# Design review: a minibinder for a phage head-tail connector protein

The target, a phage gp6-like head-tail connector protein from Lacticaseibacillus saniviri: MHITHSGEDEYLQDLLDQAQKAVGEITGDTVEGETLPPEFQELIFERARYAYNDQLEFFNENFRDALLSRALQNYKPGGDTDE

The starting design, a 92-residue minibinder: SLRKRMMAGLKKIKGLSAKQKREARKLLNEVIDEAESKKMRDAVKDLYHGINVLAKISTPSDKGAFKSLMKLIKKARKRIKEVRKEEEAAAQ

This is the structural model for those sequences.
């Protein structure tokens, strides 16, 4: 029985899953169906790449404006409260 | 109130000096006061959302957080000016 490198595939998938959750919590993107919005997908891949390269602590500051712009695009103020 | 919630959000942004927080607080109060109509206040709500996002993603070492905050404030002021012009034109 051969031992495979499936552990690296599981690691990479875990990084992608973590990235999707973390970016989505910031930008407000959700998964609908089988495809992701291209801008959301790009941010997911970039975060996973930063984590893979042991650079995750720099992701938010390097992508701060991109994350912010996406979050503002997704914002729906339908739950307004008066002041 | 929206003012109270915005100031609470500002306090959560990491990487800002005390001086930067004081300046940002002054500018936020000015923007809120400038938003005289309901549509102008939508720009303030957008600003509030941006502040909350910035609070989520900032770190103590992030030197760019203040610049991003100033951009958000500038964008809100620009939008308020645009709406004021539209509403003045509509009133003629």
């Amino acid at each position: 029985m051969h031992i495979t490198h499936s552990g690296e595939d599981e690691y990479l998938q875990d990084l992608l899953d973590q990235a999707q959750k973390a970016v989505g919590e910031i930008t407000g993107d959700t998964v609908e169906g089988e495809t992701l919005p291209p801008e959301f997908q790009e941010l997911i891949f970039e975060r996973a790449r930063y984590a893979y390269n042991d650079q995750l602590e720099f992701f938010n500051e390097n992508f701060r404006d991109a994350l912010l712009s996406r979050a503002l695009q997704n914002y729906k103020p339908g739950g307004d409260t008066d002041e | 109130s929206l003012r109270k919630r915005m100031m609470a959000g500002l306090k959560k942004i990491k990487g800002l000096s005390a001086k930067q927080k004081r300046e940002a607080r002054k500018l936020l109060n000015e923007v809120i006061d400038e938003a005289e109509s309901k549509k102008m206040r939508d720009a303030v709500k957008d600003l509030y959302h941006g502040i909350n996002v910035l609070a989520k993603i900032s770190t103590p070492s992030d030197k760019g957080a203040f610049k991003s905050l100033m951009k958000l404030i500038k964008k809100a002021r620009k939008r308020i000016k645009e709406v004021r012009k539209e509403e003045e034109a509509a009133a003629q």

The site is mostly helical. Target I26, L67, L68, A71 and Y75 offer a largely nonpolar surface to the binder's helix 3, while target E61, R64 and D65 present charges to the following loop and helix 4. All structures and binding outcomes here are computational estimates, and none has been measured.

Mutations are in the binder. Each variant is compared with the template, the best design so far.

## 1. K45->L

The K45->L variant is predicted to bind about as well as the template. In helix 3, lysine only grazes target Y75 and D80, and leucine grazes Y75 alone, so little appears to be at stake. The mutation is not kept.

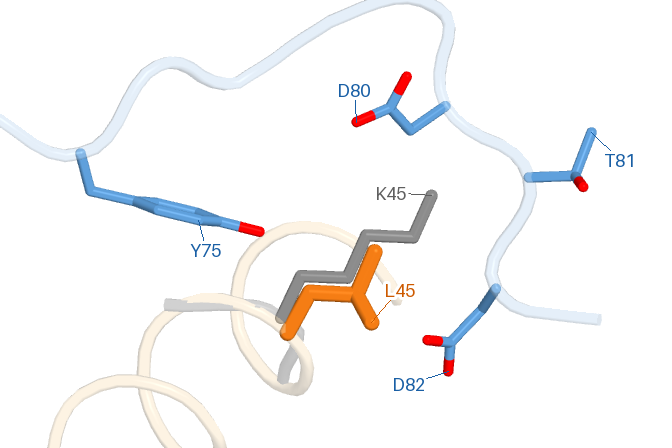
K45->L with target Y75, D80, T81 and D82; close-ups show the old side chain gray, the new one orange and target residues blue. Throughout, dashed lines are the polar contacts of just the one model drawn; the text goes by what most predictions agree on, which may be fewer bonds.

## 2. V53->I

The computed verdict on V53->I is inconsequential. Valine, in helix 3, rests against target L68 and A71. Isoleucine keeps both and reaches target I26, so this nonpolar patch seems to accept an extra carbon without rewarding it. Valine stays.

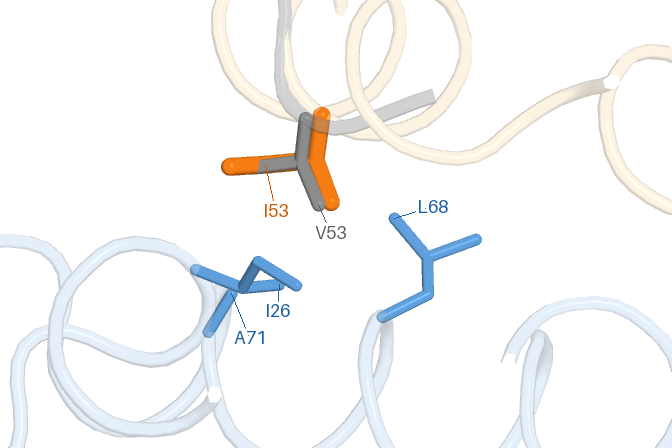
V53->I with target I26, L68 and A71.

## 3. D62->R

With D62->R, predicted affinity drops sharply. The loop aspartate lies against target E61 and R64, forming a salt bridge with R64. The variant cannot be placed reliably on the target, so its contacts are unknown. Swapping an attraction to R64 for a like charge is a plausible cause. Aspartate stays.

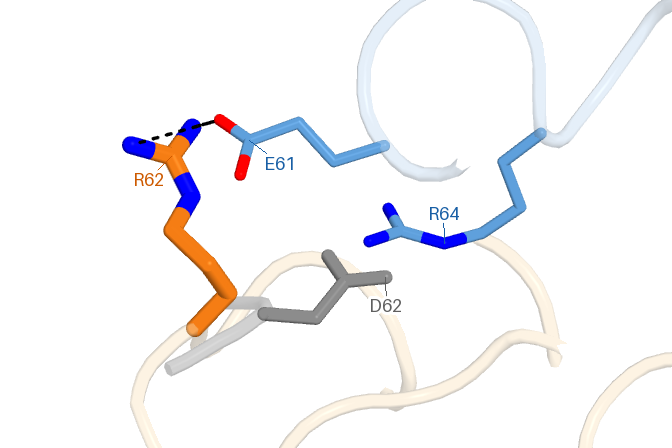
D62->R with target E61 and R64.

## 4. T59->S

For T59->S, expected affinity rises relative to the template. Threonine, in the same loop, skims target E61, and serine makes no lasting target contact. The contacts do not explain the gain, though losing a branched side chain may let the loop settle more comfortably. This variant becomes the template.

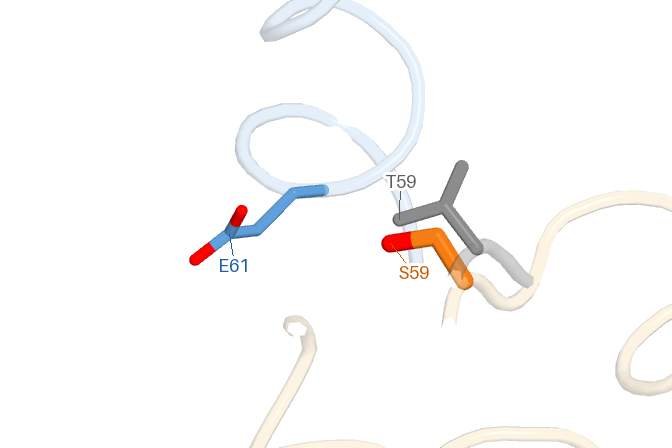
T59->S with target E61.

## 5. K45->L

On the S59 template, K45->L is likely to leave binding about the same. Lysine brushes target Y75, P77 and D82, and leucine only Y75. Binder G64 gains a backbone hydrogen bond to target R64, while binder K56 loses one to the backbone of target E25. Lysine stays.

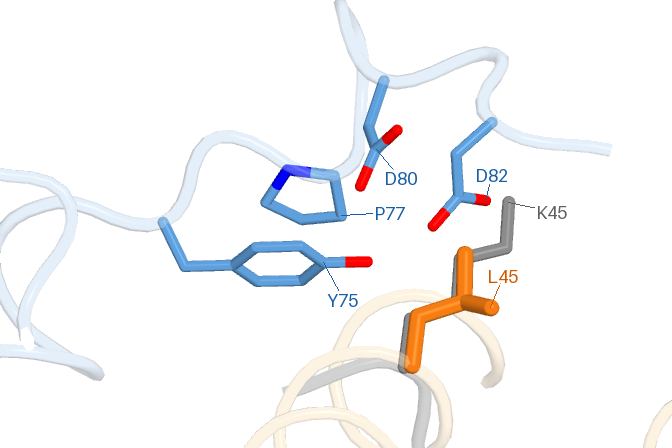
K45->L with target Y75, P77, D80 and D82.

## 6. D46->S

D46->S is predicted to be beneficial. The helix 3 aspartate only skirts target L72, Y75 and P77, whereas serine settles against Y75. Binder D42 also meets target P77, and the backbone of binder G64 hydrogen-bonds to target R64. Removing a charge beside these largely nonpolar residues probably makes close approach easier. The template now carries S59 and S46.

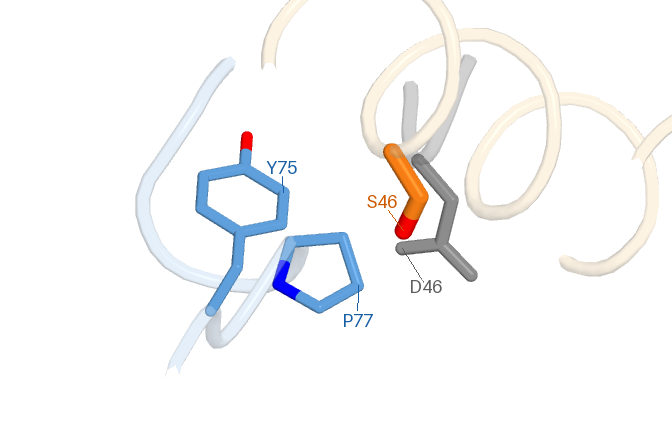
D46->S with target Y75 and P77.

## 7. S61->H

Where S61->H is made, modelled affinity is preserved. The loop serine has only a glancing contact with target E61, and histidine finds no stable partner. Binder D62 loses its packing against target R64 at no evident cost. Serine stays.

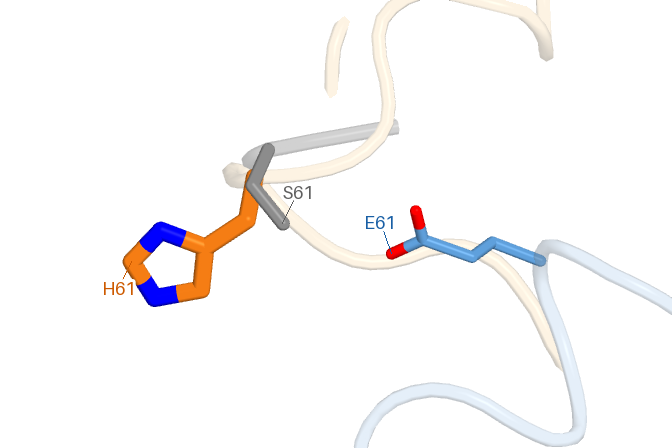
S61->H with target E61.

## 8. D62->W

For D62->W, predicted affinity falls steeply. Aspartate bridges to target R64 despite the like charge of nearby target E61. Tryptophan still leans on R64 but cannot pair with its charge. Binder H49 and I57 gain hydrogen bonds involving backbone, while binder K45, L54 and I57 lose packing against target P77, R64 and N60, respectively. As with arginine, removing the carboxylate is the likely problem. D62 stays.

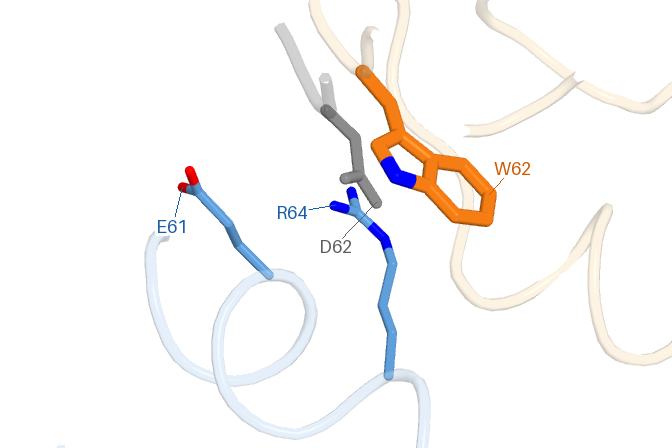
D62->W with target E61 and R64.

## 9. H49->T

The H49->T variant is expected to bind far less avidly than the template. Histidine, in helix 3, lies against target Y75. Threonine touches both Y75 and target L72, but binder V53 loses target A71, and binder K45 its packing with target P77 and D80. The flat ring may seat the helix in a way a short, branched side chain cannot. Histidine stays.

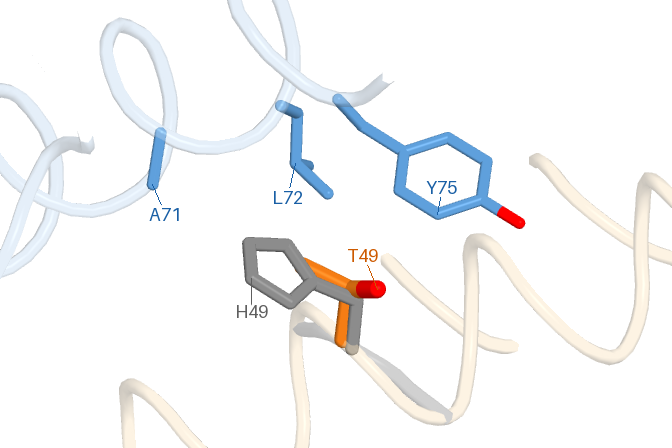
H49->T with target A71, L72 and Y75.

## 10. K71->E

K71->E makes little difference to predicted binding. In helix 4, lysine forms a salt bridge with target D65, while glutamate holds no target contact. Binder K45 also stops resting on target D80. The bridge appears dispensable, perhaps because water competes for both charges. The template is unchanged.

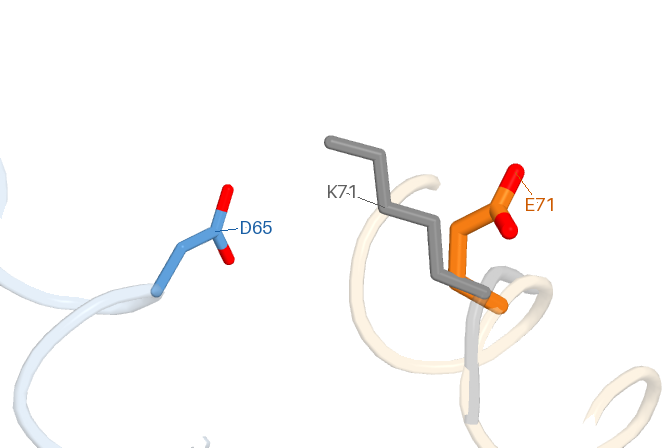
K71->E with target D65.

## 11. R41->K

With R41->K, computed affinity holds steady. The helix 3 arginine pairs with D82 in the target's tail. Lysine keeps the charge but not the salt bridge, and binder D62 loses packing against target R64. A flexible tail may make such a bridge worth little. Arginine stays.

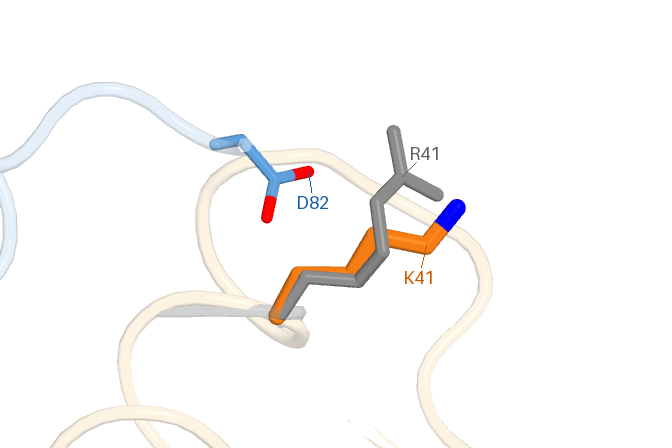
R41->K with target D82.

## 12. V53->S

For V53->S, expected affinity falls. Valine sits firmly against target L68 and A71, whereas serine only brushes these and target I26. Binder H49, I57 and S68 pick up contacts, while binder K45 and D62 lose some. Since isoleucine is tolerated, the likely cost is leaving a nonpolar patch underfilled by a small, polar side chain. Valine stays.

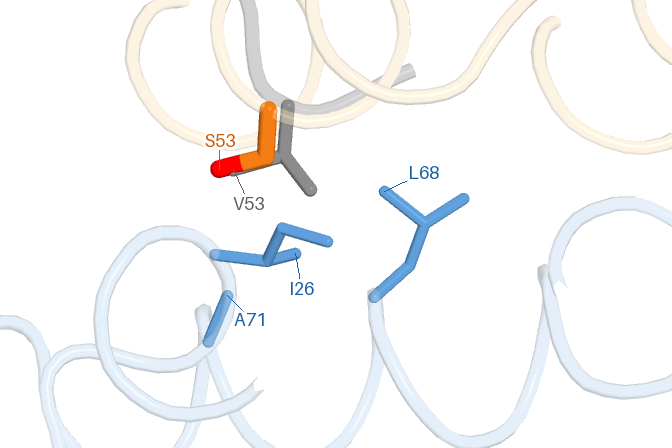
V53->S with target I26, L68 and A71.

## 13. K75->E

The K75->E variant is predicted to bind much as the template does. The helix 4 lysine just reaches target L72, and glutamate has no persistent contact. This position seems too peripheral for its charge to matter. The mutation is dropped.

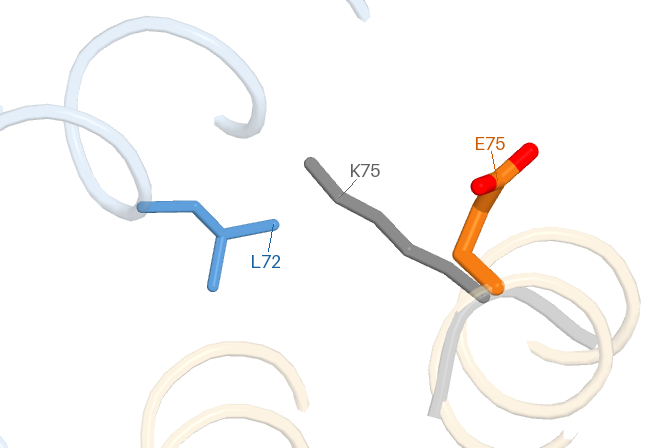
K75->E with target L72.

## 14. D42->L

The modelled effect of D42->L is negligible. At this helix 3 position, both side chains rest against target P77. Leucine should suit the proline ring, but binder K45 loses packing with target P77 and D80, and binder D62 with target R64, which may offset any benefit. Aspartate stays.

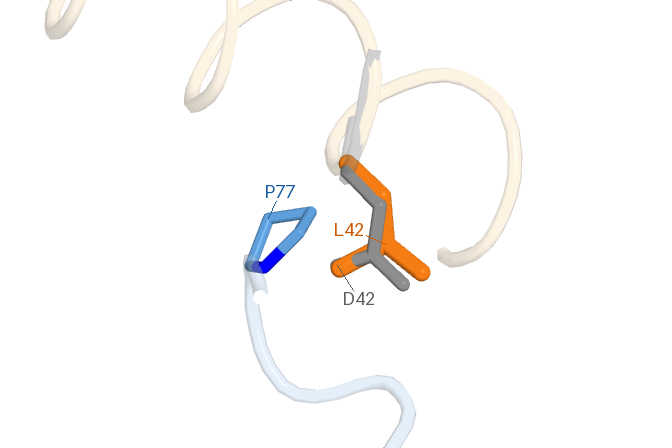
D42->L with target P77.

## 15. S46->M

Where S46->M is made, predicted affinity is maintained. Serine contacts target Y75, and methionine extends to target L72 and P77 as well, while binder K45 loses target D80. Two very different neutral residues fare alike, suggesting that the earlier gain comes from removing aspartate. Serine stays.

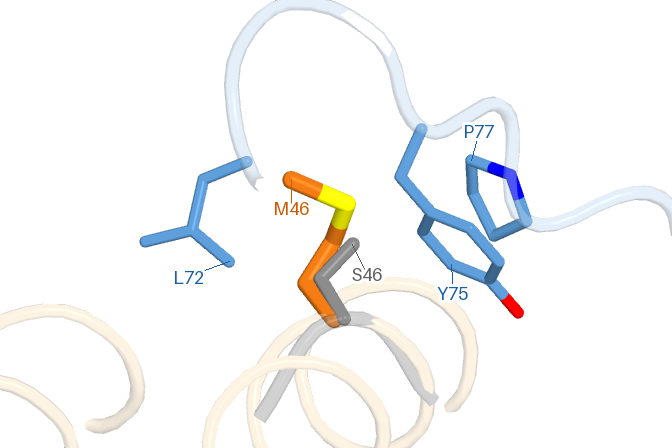
S46->M with target L72, Y75 and P77.

## 16. K45->R

For K45->R, computed affinity stays level. In this template, lysine lies along target P77 and D80, hydrogen-bonds to the D80 backbone and forms a salt bridge with target D82. Arginine merely grazes target Y75 and P77, so even these extensive lysine contacts appear to add little. Lysine stays.

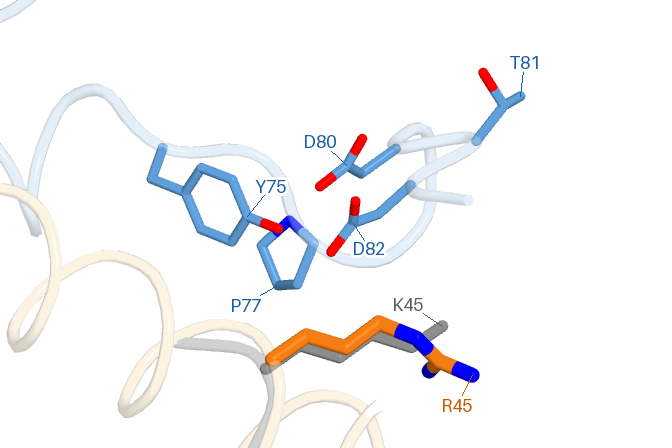
K45->R with target Y75, P77, D80, T81 and D82.

## The final design

The best design combines T59->S and D46->S. It is predicted to bind far better than the starting design, with a confidently modelled interface.

Final sequence: SLRKRMMAGLKKIKGLSAKQKREARKLLNEVIDEAESKKMRDAVKSLYHGINVLAKISSPSDKGAFKSLMKLIKKARKRIKEVRKEEEAAAQ

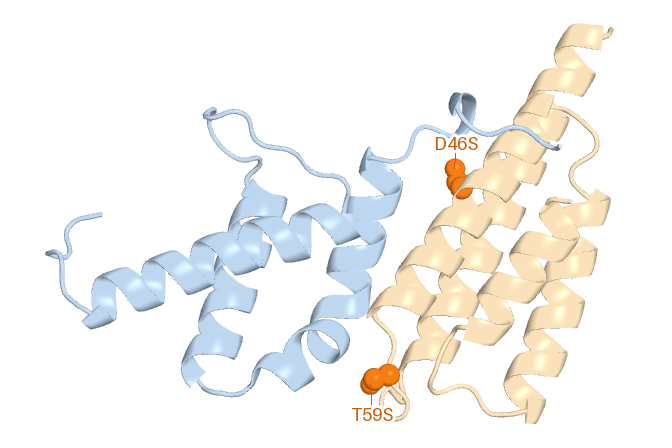
The final complex, with the target pale blue, the binder pale orange and the side chains that differ from the start as orange spheres.

## What this target wants

The predictions favor aspartate at binder position 62 to pair with target R64, histidine at 49 against target Y75, and valine or isoleucine at 53 over target L68 and A71. Binder L54 and I57 extend the nonpolar face, and binder G64 and S68 hydrogen-bond to target R64, but these four positions are untested.

At binder position 46, the predictions prefer a neutral residue, serine or methionine, to aspartate. At 59 they prefer serine to threonine, for reasons the contacts leave open. Binder positions 41, 42, 45, 61, 71 and 75 tolerate the substitutions tried, and the salt bridges to target D65 and D82 each look optional.

The changes to avoid, on these predictions, are arginine or tryptophan at binder position 62, threonine at 49 and, less severely, serine at 53.